Tuning a minibinder against a hemerythrin-like protein

The target is a hemerythrin-like domain-containing protein from Magnetospirillum sp. UT-4. The site combines a loop and short helix near its N-terminus with a helical stretch near its C-terminus.

Target sequence: MSSTMLKRLAFLPSFALGIDDIDSDHRMLIELSNRIADAIDRSDYADCEALFDTFIANCAAHFEREEVHLRASRYPQAELHARQHAELLERARGTRSYCSERLLYDQAGECYGKLIDFLVADILRADVYFKSHIEATGYQKG

The starting minibinder, 92 residues long: GIGDMEAKNEEEAIEAVKEVIEELREKMPDNKKIQELLEDLQKLADNPEKYSLKIILMQIGLVERLAKQGDPEIGKLVKIFYDKFEEFIKKQ

This is the structural model for those sequences.
Amino acid sequence: MSSTMLKRLAFLPSFALGIDDIDSDHRMLIELSNRIADAIDRSDYADCEALFDTFIANCAAHFEREEVHLRASRYPQAELHARQHAELLERARGTRSYCSERLLYDQAGECYGKLIDFLVADILRADVYFKSHIEATGYQKG
Amino acid sequence: GIGDMEAKNEEEAIEAVKEVIEELREKMPDNKKIQELLEDLQKLADNPEKYSLKIILMQIGLVERLAKQGDPEIGKLVKIFYDKFEEFIKKQ
Repeated sequence: MSSTMLKRLAFLPSFALGIDDIDSDHRMLIELSNRIADAIDRSDYADCEALFDTFIANCAAHFEREEVHLRASRYPQAELHARQHAELLERARGTRSYCSERLLYDQAGECYGKLIDFLVADILRADVYFKSHIEATGYQKG
Repeated sequence: GIGDMEAKNEEEAIEAVKEVIEELREKMPDNKKIQELLEDLQKLADNPEKYSLKIILMQIGLVERLAKQGDPEIGKLVKIFYDKFEEFIKKQ
């Protein structure tokens, strides 16, 4: 039966870039997003808030690691990608501020939706072209 | 066809995704990479109560990009479906 419980994400084989630390980052971010949904479903909003902060911090670390790979692989759009990462972090901080009170109440679901949009559209989907570059060049973390 | 999506609710939207999967299996049977993407999309569509429609939308986008490399006309139809599915999500 369809439920009002929050929907989850899965790490699918389609998402793997073949770079171990980046794929591990993506798996961890997906796991964190699902843990946020779990916390909301059980009304543990303090845990939800802490997990959301952890998610944002891990995004920043992930972007730094990814930028090393973008440059090392000579990805043509590496500098554009890095600028997009900086813009994404600014937006994530703004979203965190918007959500500061909402994460403590029954409004946390709205913030989960924004986090899912960010993870899917701005992290996972943004790497589709980088994946194509990796496949074409054979780049791997050495 | 693939570009023909009308859905009033999530159940109908998921059925439309399943129809697109079957049509692409028939239209691109020899493209192993597409079949792998469709297998992943099938897993999502088979668990609609568990997985976000947004991850389904992302997977459709992966299918569209690869499909248009092999057959631009099929790619266009998948793009039309993608846009309609995205509009459905926004109205929810």

At the outset, binder helix 2 lies against target Leu12, Pro13 and Ser14, and the loop after it follows target residues Lys7 to Ala10. Binder helix 3 covers a nonpolar patch formed by target Phe15, Val120, Leu124 and Val128.

Binding was never measured, and every structure and effect described here is a computed prediction. Each variant is made from, and compared with, the best design so far, called the reference. Substitutions are always in the binder.

1. Met58→Ser, in helix 3, is strongly disfavored by the calculation. Methionine rests against target Phe15, Val120 and Leu124, whereas the serine variant cannot be placed reliably on the target. A small polar side chain probably leaves this hydrophobic patch unfilled.

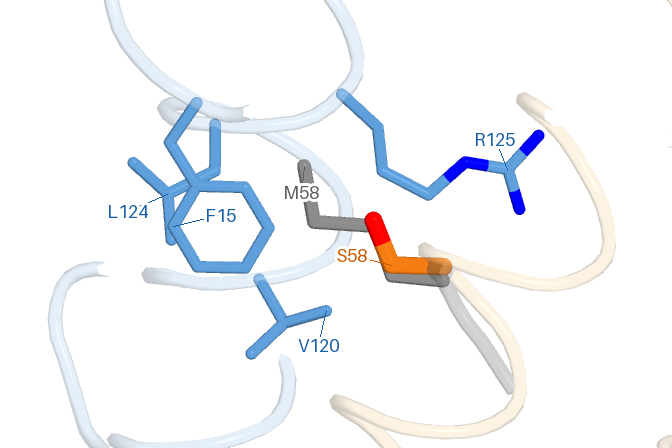
Met58→Ser, with the old side chain in gray, the new one in orange, and target Phe15, Val120, Leu124 and Arg125 in blue. These views use one predicted model apiece and draw its polar contacts as dashes; only those that persist from model to model count as bonds in the text.

2. Lys54→Ile, in helix 3, ranks about level with the reference, which stays. A salt bridge to target Asp117 gives way to packing against Asp117 and Phe118. The binder shifts, gaining a salt bridge from its Lys33 to target Glu135 but losing the hydrogen bonds from its Asp40 to target Ser14, so gains and losses may cancel.

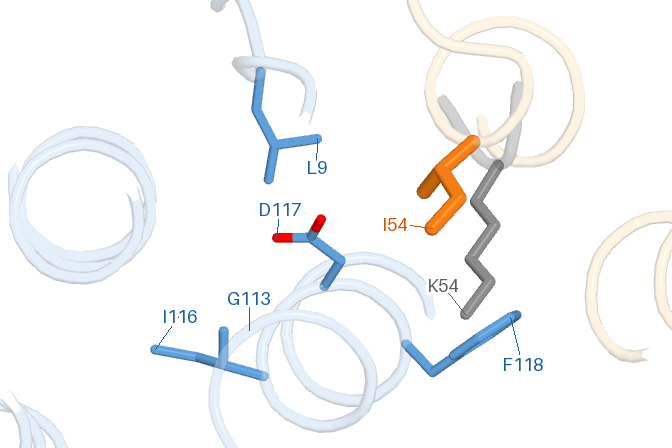
Lys54→Ile beside target Ile116, Asp117 and Phe118.

3. Ser52→Ala, in the loop before helix 3, is predicted to boost binding and is carried forward. Either residue makes a backbone hydrogen bond with target Arg8, which needs no hydroxyl. Binder Gln59 now touches target Leu12, while binder Asp40 loses its hydrogen bonds to target Ser14. This exchange does not clearly explain the gain.

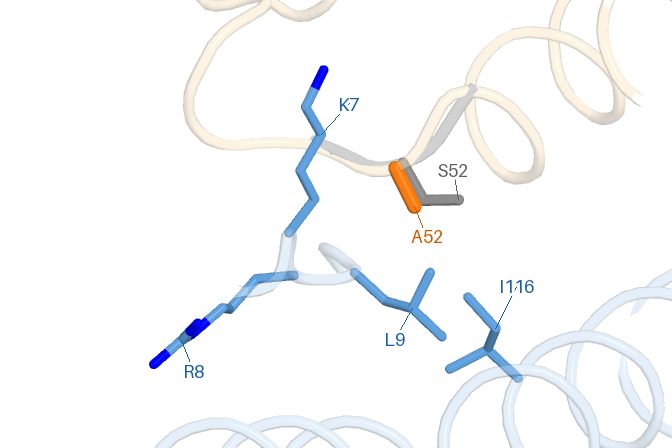
Ser52→Ala with target Lys7, Arg8, Leu9 and Ile116.

4. Leu44→Ala, in helix 2, ranks far lower. Leucine meets target Leu12, and with alanine no dependable complex emerges. A methyl group is presumably too short to keep that hydrophobic contact.

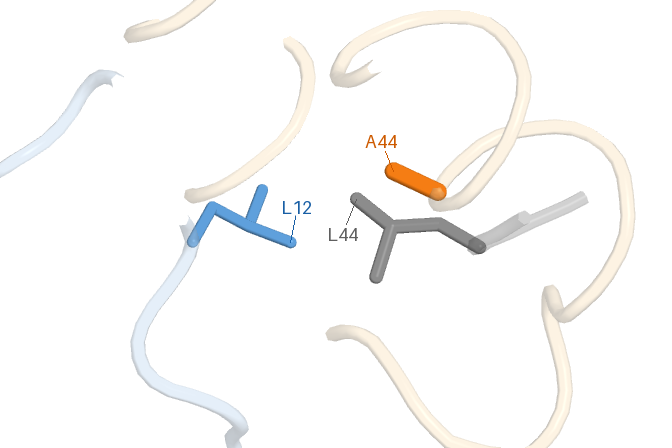
Leu44→Ala opposite target Leu12.

5. Leu37→Gln, in helix 2, is favored by the calculation and joins the reference. Both side chains only graze target Ser14, but binder Asp40 recovers its hydrogen bonds to that serine, while binder Gln59 leaves target Leu12. A polar residue may suit this rim position better, with an indirect benefit to its neighbor.

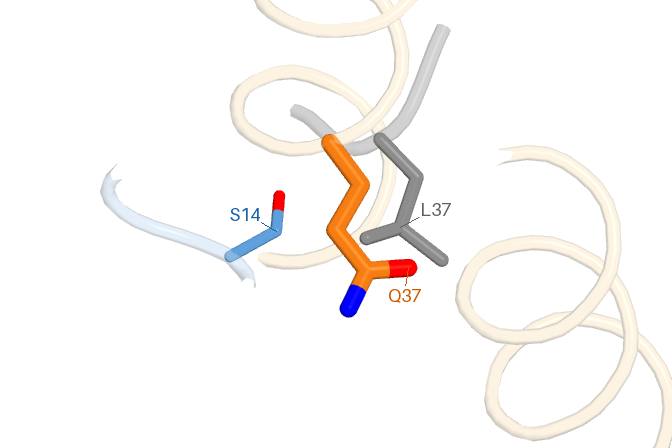
Leu37→Gln near target Ser14.

6. The Ala52→Trp variant is expected to be a much weaker binder. Alanine's backbone pairs with that of target Arg8, but with tryptophan the binding arrangement becomes uncertain. The likely cause is too much bulk where the chains run close together.

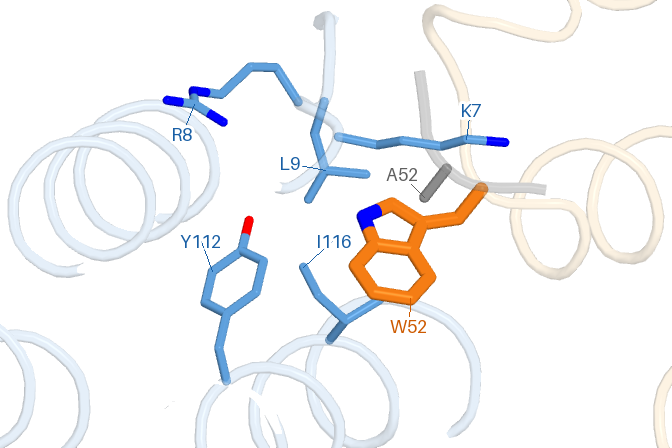
Ala52→Trp among target Arg8, Leu9, Tyr112 and Ile116.

7. Glu10→Tyr, in helix 1, is predicted to diminish binding sharply. Glutamate forms a salt bridge with target Lys7 that neutral tyrosine cannot make, and the variant finds no convincing fit. The charge pair may help anchor the target's N-terminal loop.

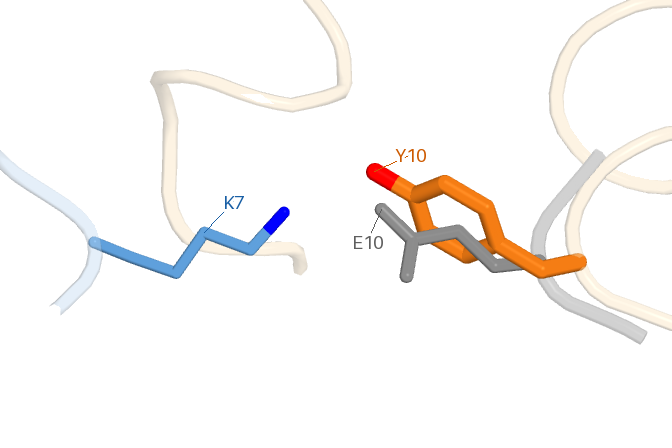
Glu10→Tyr next to target Lys7.

8. Gln59→Met, in helix 3, ranks far below the reference. The glutamine amide hydrogen-bonds to target Ser14, and with methionine the binder's placement is unresolved. The side chains are similar in length, which points to the polar group as the important feature.

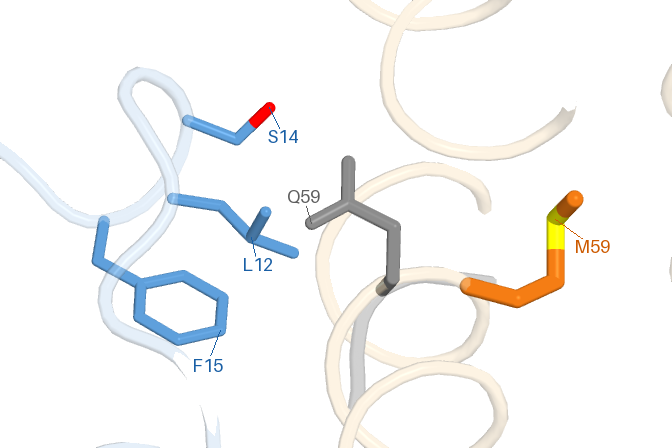
Gln59→Met, overlaid on the earlier design's pose, with target Leu12, Ser14 and Phe15.

9. Asp40→Ala/Ala52→Tyr, in helix 2 and the following loop, is heavily disfavored. In the reference, binder Asp40 touches target Leu12 and Pro13 and hydrogen-bonds to Ser14, while binder Ala52 pairs with the backbone of target Arg8. The variant yields no trustworthy complex. Lost hydrogen bonds, a crowded loop or both could be responsible.

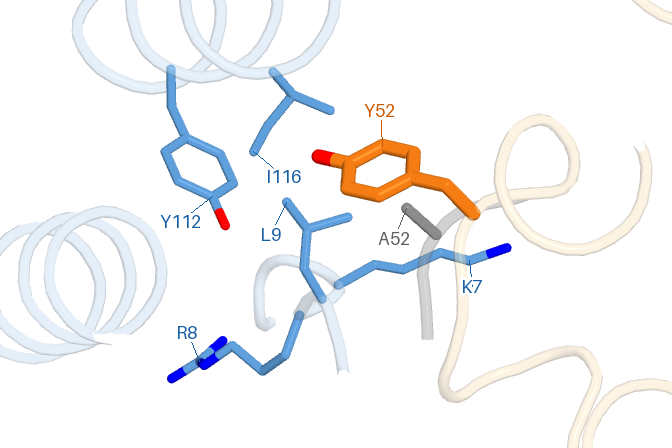
The Ala52→Tyr substitution with target Arg8, Leu9, Tyr112 and Ile116.

10. Leu62→Arg, in helix 3, ranks much lower. Leucine sits against target Ser14 and Phe15. Arginine keeps the Phe15 contact, reaches Val128 and hydrogen-bonds to the target backbone at Ser14 and Leu124. These additions may not repay the cost of putting a charge on a largely nonpolar surface.

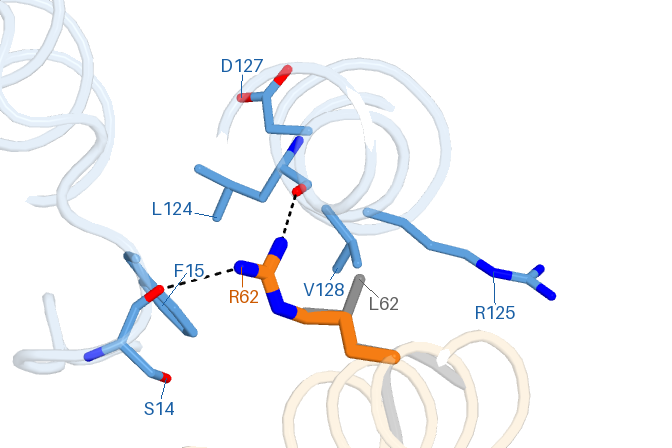
Leu62→Arg, with the old binder overlaid on the new pose, near target Ser14, Phe15, Leu124 and Val128.

11. With Met58→Phe, the design is expected to be a stronger binder, and it becomes the reference. The ring retains methionine's contacts with target Phe15, Val120 and Leu124 and extends to Arg125 and Val128. Together with the serine result, this suggests that the patch rewards fuller hydrophobic coverage.

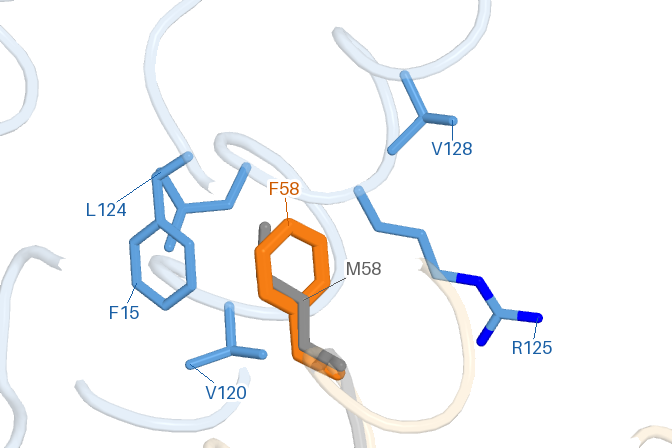
Met58→Phe against target Phe15, Val120, Leu124, Arg125 and Val128.

12. Glu49→Leu, in the loop before helix 3, is strongly disfavored. Glutamate only brushes target Lys7, yet the leucine variant has no well-defined docking position. Direct contacts do not account for so large an effect, though longer-range attraction or the loop's shape might.

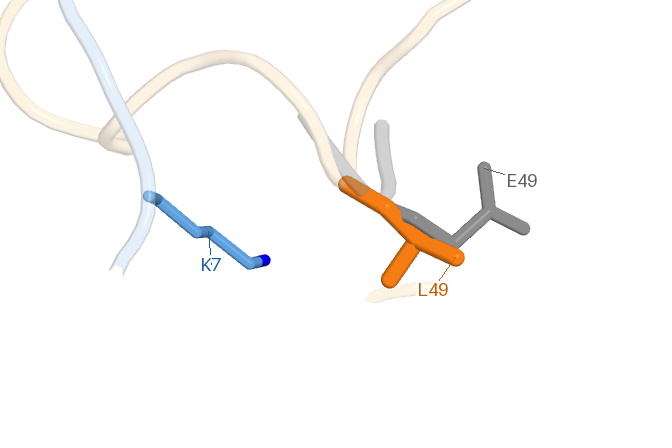
Glu49→Leu, superimposed on the earlier design's pose, beside target Lys7.

13. Asp40→Gln is predicted to diminish binding greatly. Aspartate touches target Leu12 and hydrogen-bonds to the backbone and side chain of Ser14, whereas glutamine merely leans on Pro13. Binder Gln59 also loses its bond to target Ser14. A short carboxylate seems to fit this polar spot in a way the longer amide cannot.

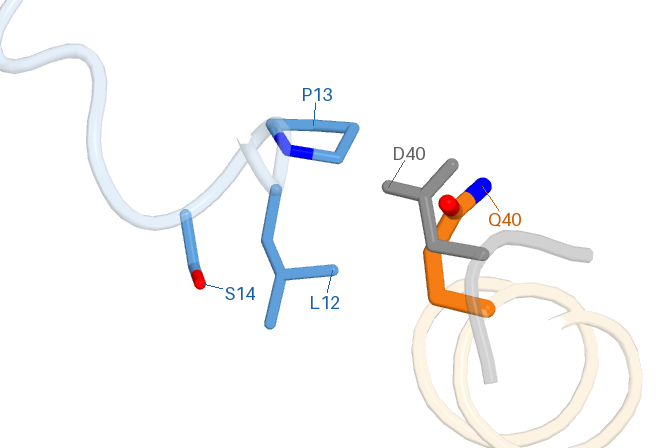
Asp40→Gln with target Leu12, Pro13 and Ser14.

14. Glu36→Ile, in helix 2, ranks lower. Glutamate has only a glancing contact with target Ser14, and isoleucine has no consistent partner. The cost may lie within the binder, since a β-branched hydrophobic residue generally suits an exposed helix surface less well.

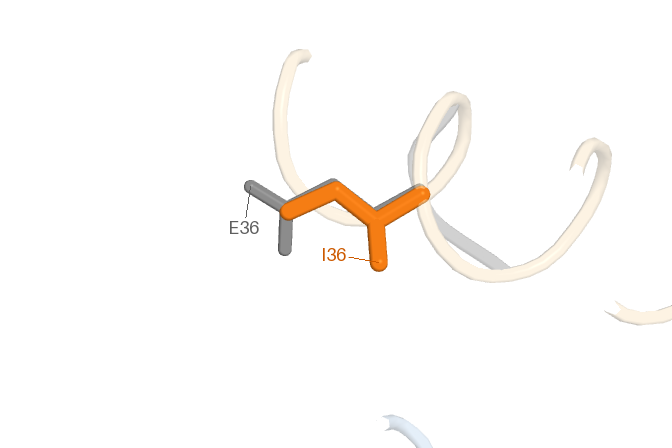
Glu36→Ile, with no target residue near enough to draw.

15. Lys43→Phe/Lys54→Ile, in helices 2 and 3, ranks higher, and both substitutions are kept. Phe43 lies against target Leu12, as the lysine did. Position 54 trades its salt bridge with target Asp117 for nonpolar contacts with Ile116 and Val120. Binder Tyr51 also gains contact with target Arg8, and binder Ile55 with target Val120. Lys54→Ile alone was neutral in variant 2, but in a different background, so the credit goes to the pair.

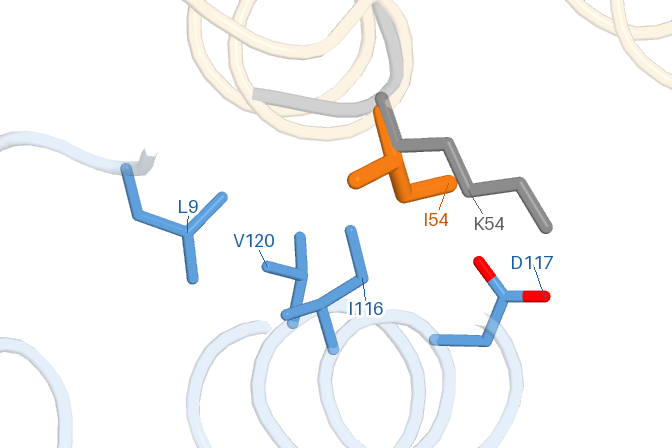
The Lys54→Ile substitution with target Leu9, Ile116, Asp117 and Val120.

16. Ile55→Tyr, in helix 3, is expected to give a far weaker binder. Isoleucine nestles among target Leu9, Phe15 and Val120. Tyrosine keeps these partners, adds Ala10 and Leu124, and hydrogen-bonds to the Ala10 backbone. However, binder Ile54 loses target Ile116, and binder Leu62 loses target Ser14 and Phe15, suggesting that the larger ring pries its neighbors away.

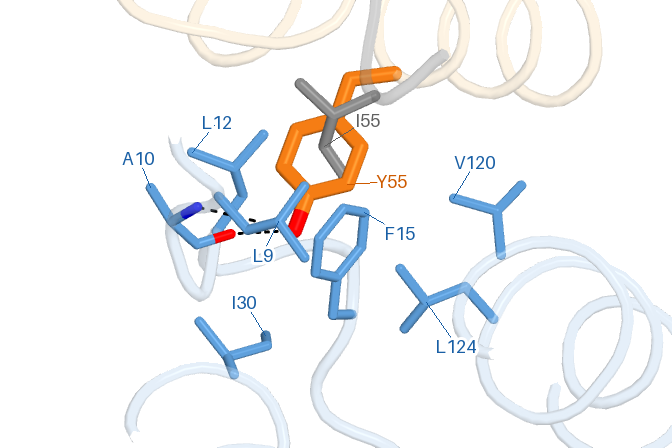
Ile55→Tyr amid target Leu9, Ala10, Phe15, Val120 and Leu124.

17. Arg65→Leu, in helix 3, is disfavored by the calculation. Arginine hydrogen-bonds to target Ser132 and forms a salt bridge with Glu135, although it lies near the like charge of Lys131. Leucine replaces all this with a contact to target Val128, and may be too nonpolar for these surroundings.

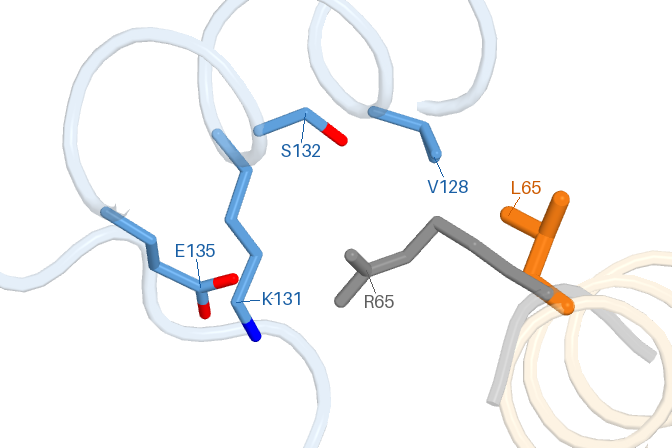
Arg65→Leu facing target Val128, Lys131, Ser132 and Glu135.

18. Glu86→Tyr, in helix 4, leaves predicted binding essentially unchanged and is not adopted. The salt bridge to target Arg125 disappears, and tyrosine finds no lasting contact in its place. That charge pair appears to contribute little.

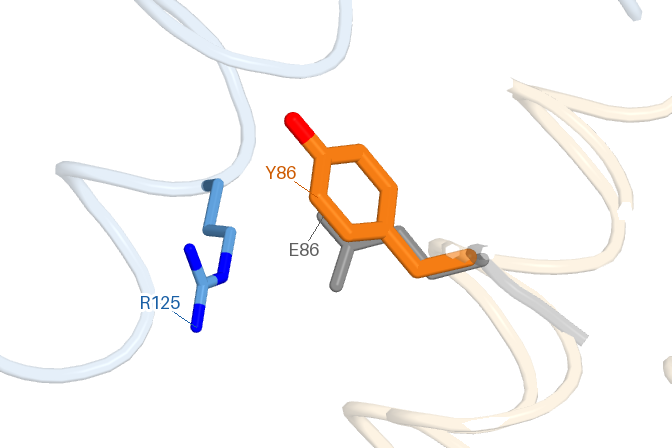
Glu86→Tyr near target Arg125.

19. Arg65→Gln ranks about the same as the reference, so arginine stays. Like leucine, glutamine gives up the bonds to target Ser132 and Glu135 and touches Val128. Losing those bonds therefore cannot by itself explain leucine's lower rank, and polarity may matter more here than any particular partner.

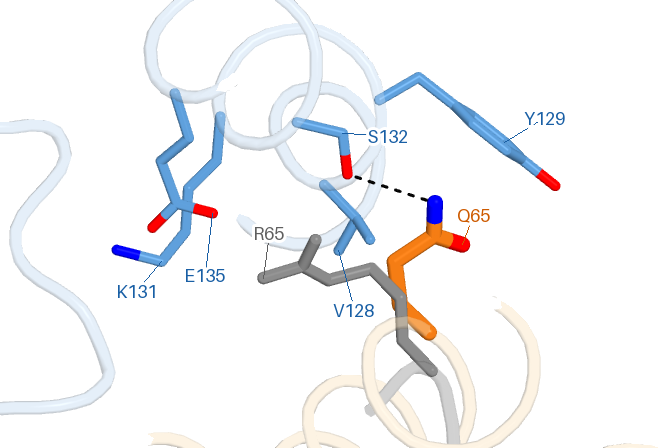
Arg65→Gln with target Val128, Lys131, Ser132 and Glu135.

The best design overall is variant 15, which carries Leu37→Gln/Lys43→Phe/Ser52→Ala/Lys54→Ile/Met58→Phe. It ranks far above the starting design, and its interface is predicted with confidence.

Final sequence: GIGDMEAKNEEEAIEAVKEVIEELREKMPDNKKIQEQLEDLQFLADNPEKYALIIILFQIGLVERLAKQGDPEIGKLVKIFYDKFEEFIKKQ

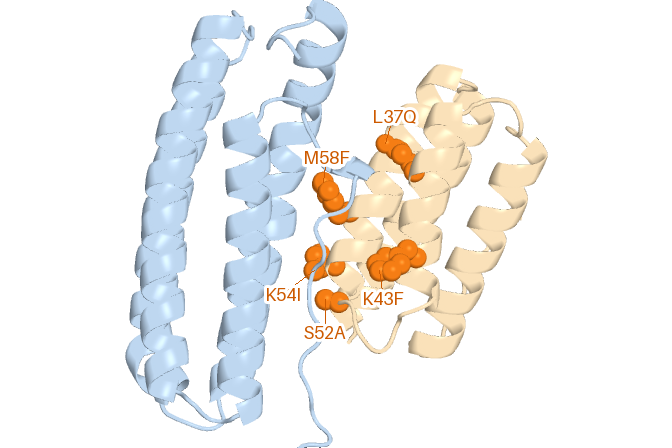
The final complex, with the target in pale blue, the binder in pale orange and the side chains that differ from the start as orange spheres.

For this target, the predictions favor a closely fitted hydrophobic center on binder helix 3. Phenylalanine at 58 covers the target patch around Phe15, Val120 and Leu124, flanked by the binder's aliphatic Ile55 and Leu62. Binder Leu44 covers target Leu12, and binder Phe43 and Ile54 are favored as a pair.

Around that center, the calculation prefers specific polar partners: binder Asp40 and Gln59 for target Ser14, and binder Glu10 for target Lys7. The binder loop that pairs with the backbone of target Arg8 does best with a small alanine at 52 and with Glu49 retained. Polar side chains are preferred at binder rim positions 36, 37 and 65, although the salt bridges from 65 and 86 each look dispensable.

The predictions argue against shrinking binder residue 44 or 58, adding a large ring at 52 or 55, placing a positive charge at 62, or removing the polar anchors. Extra contacts alone are a poor guide, since both arginine at 62 and tyrosine at 55 add them and still rank far lower.